The target is an HlyD family type I secretion membrane fusion protein from Ignavibacteria, possibly just one domain of it, and the binder is a 65-residue minibinder.

Target sequence: MKILIVDDSARMRNMIKSMVRLKQKPQDTLEFFECSDGTDAINEYEKIHPDWLLMDIAMKNMNGLDASAIIKKRFPEAKIIIITNYDDAQFRLRALQSGIVHYILKENLNQIQEIINEPNLKRTF

Starting binder sequence: SKMKKYLEEFEKLGLGSKPIVKKLIKEVLYARDNGIEISDEDEKNIFDFAKEFGKEKKKELKEKQ

The two are predicted to dock like this:
């Protein structure tokens, strides 16, 4: 399983990786790829074709909602989870309008594993 | 054990009752109870996040450049 993590904080990327590993069984293959900016995420998605893209909203050059919309338009099959501190109705609507059905707050990182392991059972709004 | 040290630190800081701290402790304990090997680095990353997030109400955890 290939996971691309996009957040401009190395500490946050490490925390996300650690949370994903908490429920990973030893026999499962898990590869992490990382970016610090939305523009890099578009290029890295094209190269890697990850099984999951974990995307933060607040980044300096391109915010994660804009980057996710571009990726989803180019690659409609993309599986994207927005991970953010912003509990904002307009941001949730923008994500949904882009076809992104997983929007979680950074206080709820335990939900990442629920989504990745059972993607057909749950929507996170 | 290292877990005991983290729990003592949270109590000293008054963070032991914060919902995010309790949630993250439960996740680590649950993983261990189910035989998942947690590296020292992963445990540290999780507890450092819990400590920082527990001190701050709605703060972004991003490092600014």
């Amino acid at each position: 399983m290939k996971i691309l993590i996009v957040d401009d904080s190395a500490r946050m990327r490490n925390m996300i990786k650690s949370m994903v590993r908490l429920k990973q069984k030893p026999q499962d293959t898990l590869e992490f790829f990382e970016c610090s900016d939305g523009t890099d995420a578009i290029n890295e998605y094209e190269k890697i074709h990850p099984d999951w893209l974990l995307m933060d909203i607040a980044m300096k050059n391109m915010n994660g909602l804009d980057a996710s919309a571009i990726i989803k338009k180019r690659f409609p099959e993309a599986k994207i989870i927005i991970i953010t501190n912003y509990d904002d109705a307009q941001f949730r609507l923008r994500a949904l309008q882009s076809g992104i059905v997983h929007y979680i707050l950074k206080e709820n990182l335990n939900q990442i594993q629920e989504i990745i392991n059972e993607p057909n059972l749950k929507r996170t709004f | 054990s290292k877990m005991k040290k983290y729990l003592e630190e949270f109590e000293k800081l008054g963070l032991g009752s914060k919902p995010i701290v309790k949630k993250l402790i439960k996740e680590v304990l649950y993983a261990r109870d189910n035989g998942i090997e947690i590296s020292d680095e992963d445990e540290k990353n999780i507890f450092d996040f819990a400590k920082e997030f527990g001190k701050e109400k709605k703060k972004e955890l991003k490092e600014k450049q």

The structures and binding outcomes described here were all computed, not measured, and any of them may be wrong. Each round tried its mutations on the incumbent, the best design so far.

## Round 1: I36N and I46Q

Both mutations replaced a greasy isoleucine with a polar amide. In the starting design, I36 sat in a binder loop against the target's L22 and K23. I46, on helix 3, nestled among the target's M15, S18, M19 and L22. For I36N plus I46Q, predicted affinity showed a large loss, and the incumbent stayed. Neither new side chain could be placed reliably. The likely reason is polarity: amides are poor partners for a largely hydrophobic patch, though the pair cannot be separated.

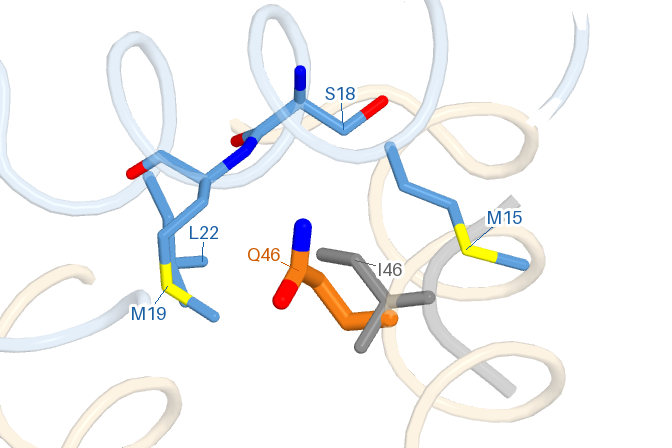
Close-up of I46Q, with the old side chain in gray, the new one in orange and the target's M15, S18, M19 and L22 in blue. Throughout, dashed lines are the polar contacts of just the one model drawn; the text follows the consensus of the predictions, so the two can differ.

## Round 2: D42E and E60Y

D42, on binder helix 3, hydrogen-bonded to the target's S18, lay against it, and formed a salt bridge with the target's R21. E60, in a loop, only grazed the target's Y86. D42E kept the negative charge but lengthened the side chain, while E60Y swapped a charge for an aromatic ring. Under the two mutations, binding to the target was predicted to be worse, so the incumbent stayed. The model placed neither new residue with confidence. The longer acid may have suited the S18 and R21 site less well, but E60Y could also have contributed.

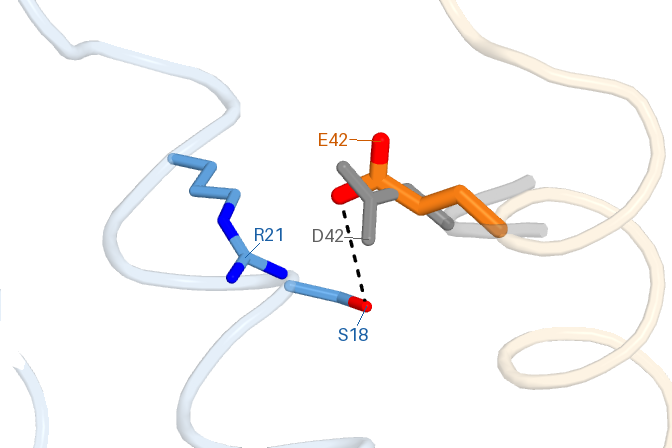
Close-up of D42E beside the target's S18 and R21.

## Round 3: D42N

This round changed D42 alone, again from the starting design. Asparagine is nearly the same size as aspartate but carries no charge, so the mutation tested the residue that paired with the target's R21 and hydrogen-bonded to its S18. Following D42N, the modelled binder–target complex showed impaired binding, and the incumbent was kept. N42 had no dependable placement, so its contacts are unknown. Because nothing else changed, the loss belongs to this position, and the missing negative charge opposite R21 is the likeliest cause.

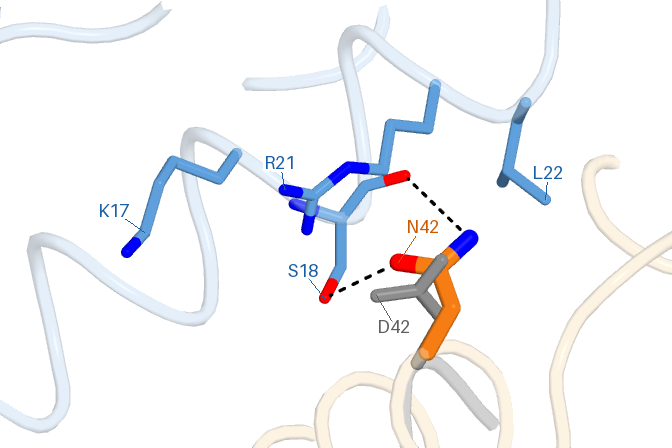
Close-up of D42N, with the target's K17, S18, R21 and L22 drawn.

## Round 4: I36E and E60I

The loop residue I36 returned, this time becoming a glutamate. In the incumbent it rested on the target's L22 and K23. E60, which just brushed the target's Y86, became isoleucine. Would a negative charge near the target's K23 make up for the lost hydrophobic surface? Variant I36E plus E60I, scored against the target, had a predicted loss in affinity, and the incumbent stood. Neither new side chain was placed clearly. A charge set against L22 may have cost more than K23 could repay, but the two mutations were not tested apart.

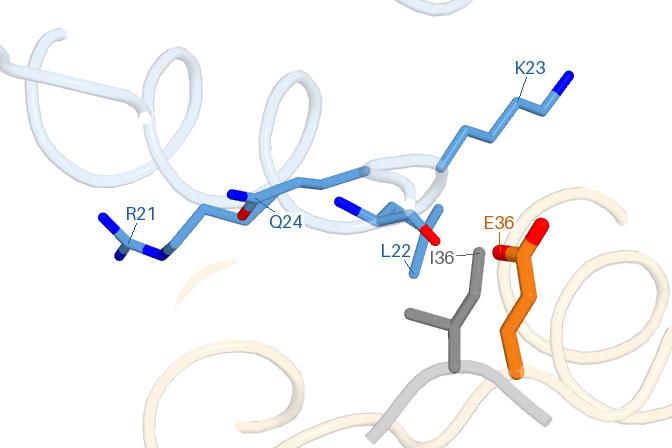
Close-up of I36E near the target's R21, L22, K23 and Q24.

## Round 5: E60A and E63K

These mutations lay near the binder's tail, at the edge of the interface. E60 made only slight contact with the target's Y86, and E63 had no stable contact at all. E60A trimmed a side chain, and E63K reversed a charge. The double variant was scored against the incumbent, and its predicted binding was judged about equivalent, so it was not carried forward. Neither A60 nor K63 held a steady contact with the target. Elsewhere, the binder's K57 gained a salt bridge with the target's E107, without a clear predicted benefit.

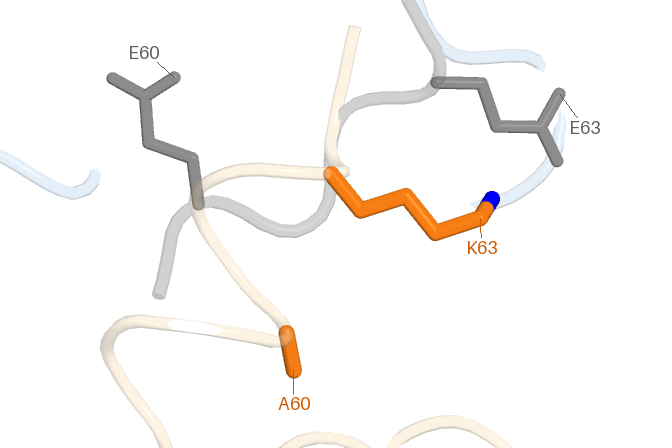
Close-up of E60A and E63K, with the old binder laid onto the new pose and no target residue close enough to draw.

## Round 6: D42S and F49K

D42 still held the target's S18 and R21. One helical stretch further on, F49 lay against the target's M12, M15 and L109. D42S removed an acid, and F49K replaced an aromatic ring with a flexible, positively charged chain. For this variant, the predicted strength of binding shrank greatly, and the incumbent remained. Neither replacement had a confident placement. Lysine's charge is a likely mismatch for the hydrophobic surface around F49, and serine cannot offer R21 a negative partner. How much each contributed is unknown.

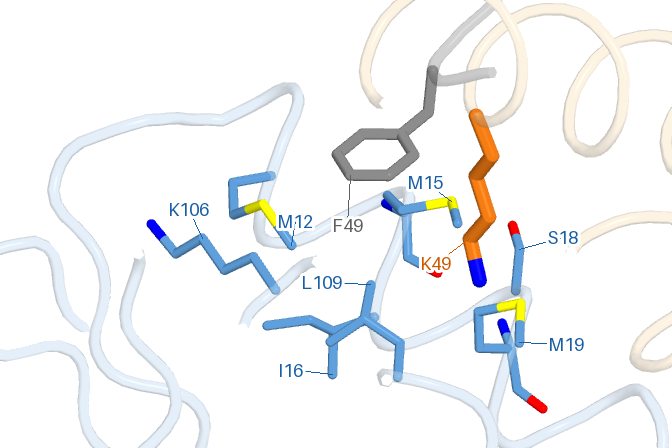
Close-up of F49K, with the variant laid onto the earlier design's pose and the target's M12, M15, I16, S18, M19, K106 and L109 drawn.

## Round 7: I20E, E27K, V28E and E52N

Four mutations arrived together. On binder helix 2, I20 packed on the target's E107, E27 paired with the target's K23 and lay against N110, and V28 grazed L22. On helix 3, E52 formed a salt bridge with the target's R11. For the quadruple variant, predicted affinity fell by a large margin, and the incumbent stayed. None of the four new side chains was placed reliably. Charge offers a plausible account: E20 would face the target's acidic E107, K27 would face its basic K23, and N52 could no longer pair ionically with R11. The round cannot rank these effects.

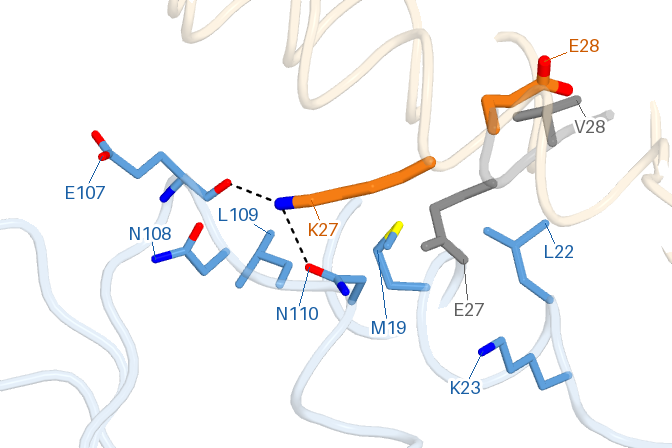
Close-up of E27K and V28E, with the target's M19, L22, K23, E107, N108, L109 and N110 drawn.

## Round 8: F49Y

This single mutation added a hydroxyl group to the ring at position 49, which packed on the target's M12, M15 and L109. Under F49Y, binding to the target was predicted to be better, and the variant became the incumbent. The pose shifted. Y49 now lay against M15, M19, K106, E107 and L109, and hydrogen-bonded to the backbone of K106, E107, N108 and L109. Meanwhile, the binder's I20 lost its packing on E107, and its K23 lost hydrogen bonds to E107's backbone and to N108. Tyrosine probably helped by keeping the aromatic surface while adding polar contacts.

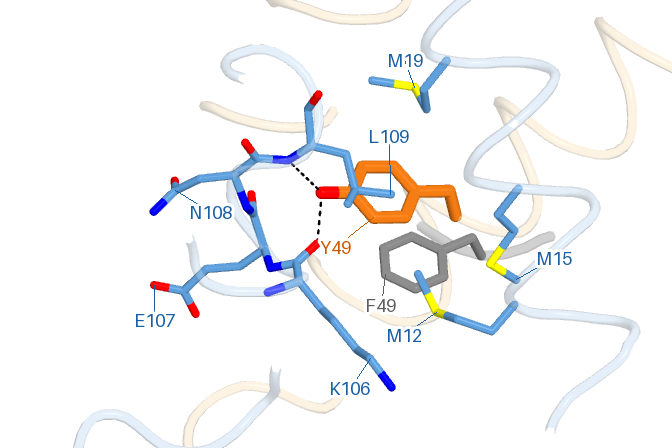
Close-up of F49Y among the target's M12, M15, M19, K106, E107, N108 and L109.

## Round 9: K23R

In the shifted pose, the binder's K23, on helix 2, merely skimmed the target's N110. K23R kept the positive charge but offered a larger, flatter head group. Following K23R, the computed complex showed essentially unchanged binding, and the incumbent was retained. R23 made only light contact with E107 and N110. With the charge preserved and little contact on either side of the swap, a near tie is unsurprising.

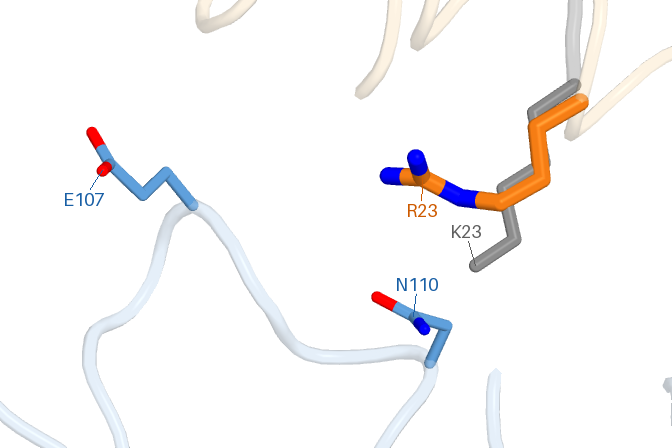
Close-up of K23R near the target's E107 and N110.

## Round 10: F53R

F53, on binder helix 3, packed on the target's M12, K106 and E107. F53R exchanged that aromatic ring for a long, positively charged side chain. Variant F53R, scored against the target, showed a predicted loss in affinity, so the incumbent stayed. R53 formed a hydrogen bond to the target's N85. The pose moved again: I20 and K23 of the binder regained contacts at E107 and N108, while E27, I36 and N45 lost packing on L22, Q24 and N14. Contacts were both won and lost, and they do not settle why the prediction fell.

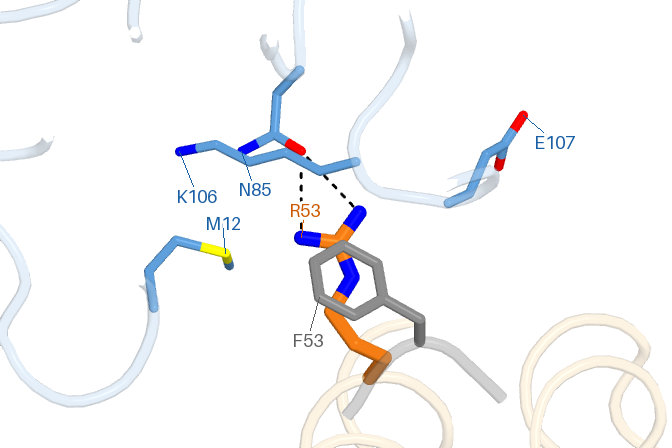
Close-up of F53R, with the target's M12, N85, K106 and E107 drawn.

## Round 11: E8S and F53Q

F53 was tested again, now as an uncharged glutamine, alongside E8S on helix 1. F53 still packed on the target's M12, K106 and E107, while E8 had no steady target contact. The pair was scored against the incumbent, and its predicted binding was judged roughly equivalent, so nothing changed hands. Q53 kept only the packing on E107, and S8 touched nothing consistently. Losing part of the aromatic contact had no clear predicted cost here, although an offsetting effect of E8S cannot be excluded.

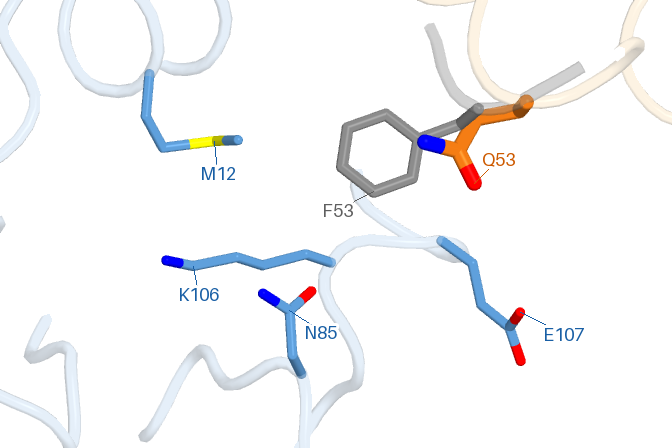
Close-up of F53Q, with the target's M12, N85, K106 and E107 drawn.

## Round 12: E27S and E41K

E27, on binder helix 2, packed on the target's L22 and formed a salt bridge with the target's K23. E41, on helix 3, only brushed S18. E27S shortened the side chain and removed its charge, and E41K reversed a charge. For this variant, the predicted strength of binding shrank, and the incumbent held. S27 scarcely reached L22 and K23, K41 still just grazed S18, and the binder's I36 gained packing on the target's K23. The lost salt bridge is a plausible cause, but E41K was never tested alone.

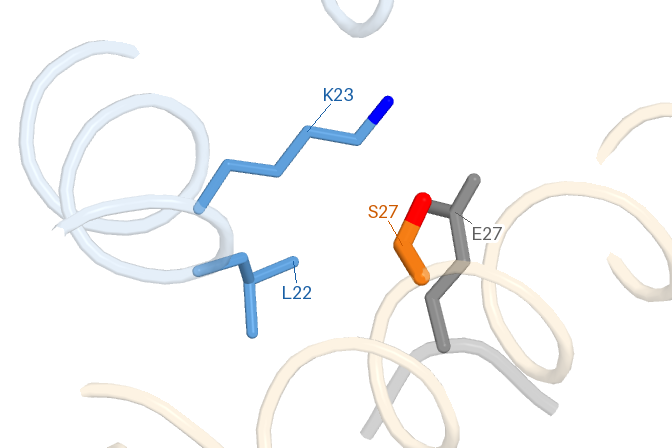
Close-up of E27S beside the target's L22 and K23.

## Round 13: I20V

I20, on binder helix 2, made only marginal contact with the target's E107 in this pose. I20V removed a little hydrophobic bulk. For I20V, predicted affinity stayed at about parity, and the incumbent was kept. V20 had no steady contact with the target. Since the original residue contributed so little contact, a small trim probably had little to disturb.

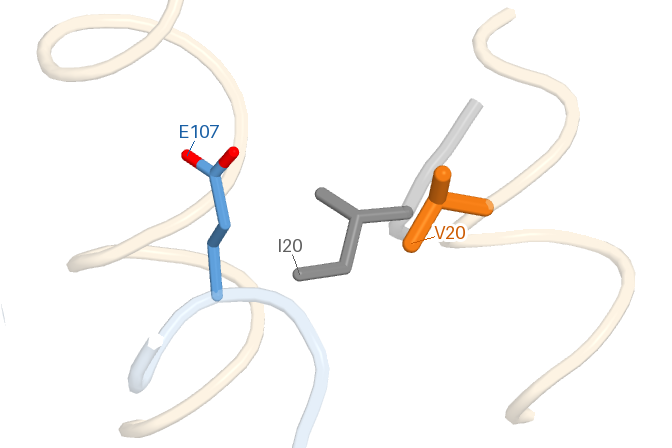
Close-up of I20V near the target's E107.

## Round 14: E43L and Y49F

Y49F undid the earlier tyrosine mutation, removing the hydroxyl that hydrogen-bonded to the backbone of the target's K106, E107, N108 and L109. It came with E43L, at a helix 3 position without steady target contact. Under the pair, binding to the target was predicted to be better, and the double variant became the incumbent. F49 returned to M12, M15 and L109. Among the binder's other residues, I20 packed on E107, K23 hydrogen-bonded to N108, and L24 packed on M15. L43 still touched nothing steadily. The contacts do not show which mutation helped, or why.

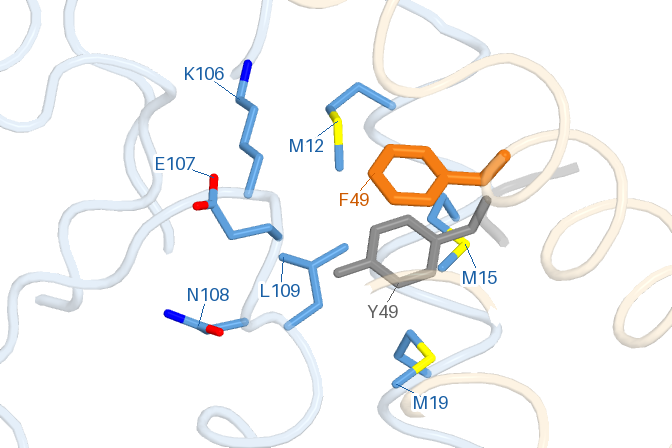
Close-up of Y49F among the target's M12, M15, M19, K106, E107, N108 and L109.

## Round 15: I20V, K23R, Y30E and F53R

Three familiar mutations joined a new one. In the binder, I20 packed on the target's E107. K23 hydrogen-bonded to E107's backbone and to N108, and packed on N110. Y30 lay against the target's K23, and F53 against K106 and E107. Following the four mutations, the modelled complex showed improved binding, and the variant became the incumbent. V20 kept its packing, R23 kept both hydrogen bonds, E30 only skimmed K23, and R53 hydrogen-bonded to N85. F49 gained K106, but E56 and K57 lost salt bridges to R11 and E107, and K57 also left N85. These contacts do not explain the gain, and no single mutation can claim it.

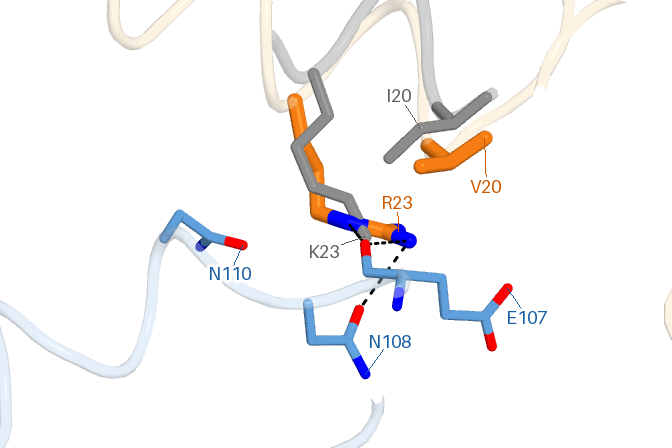
Close-up of I20V and K23R, with the target's E107, N108 and N110 drawn.

## Round 16: K18I and I38V

I38, in a binder loop, packed on the target's L22, and I38V shaved a little from that hydrophobic side chain. K18, in another loop, had no steady target contact before K18I. Variant K18I plus I38V, scored against the target, showed about no change in predicted affinity, and the incumbent stayed. V38 still packed on L22, and I18 made no steady contact. K57 regained its salt bridge with E107, again without a clear benefit. Valine's similar hydrophobic character probably explains why the L22 contact survived.

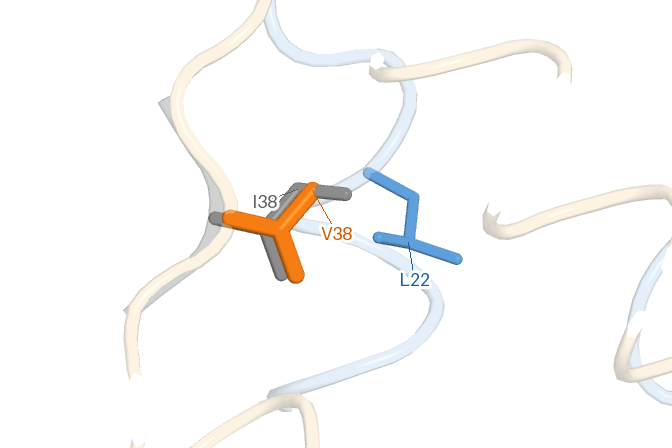
Close-up of I38V against the target's L22.

## What this target wants from a binder

The best design was the one from round 15, which carried I20V, K23R, Y30E, E43L and F53R relative to the start and was predicted to bind far better.

Final binder sequence: SKMKKYLEEFEKLGLGSKPVVKRLIKEVLEARDNGIEISDEDLKNIFDFAKERGKEKKKELKEKQ

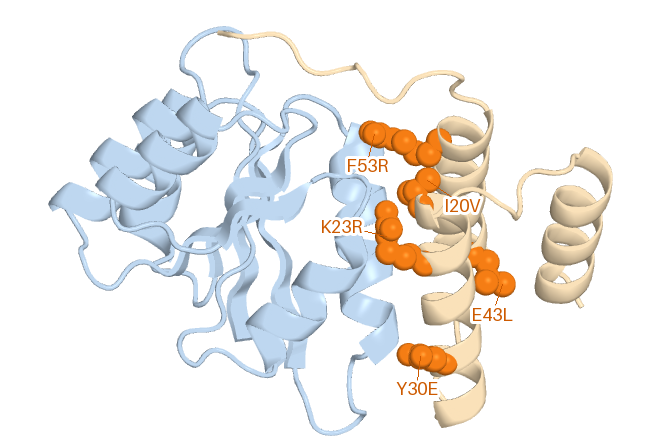
The whole final complex, with the target in pale blue, the binder in pale orange and the side chains that differ from the start as orange spheres.

The predictions favor an acid at position 42, facing the target's S18 and R21. Aspartate is the best supported choice, since D42N alone was worse; glutamate failed only in company. Position 49 favors an aromatic ring against M12, M15 and L109. Phenylalanine and tyrosine each appeared in improved designs, so their order depends on context, while lysine fared badly alongside D42S.

Hydrophobic side chains at 36, 38 and 46 suit the surface around L22, and polar or charged replacements at 36 and 46 are best avoided, though those tests were paired. Glutamate at 27 is favored opposite the target's K23, with the same caution. Position 23 accepts lysine or arginine, and position 20 accepts isoleucine or valine; an acid at 20 appeared only in a poor quadruple variant.

Position 53 depends on its surroundings: arginine was worse alone but part of a better combination later. The value of Y30E and E43L remains unisolated, so neither is a rule.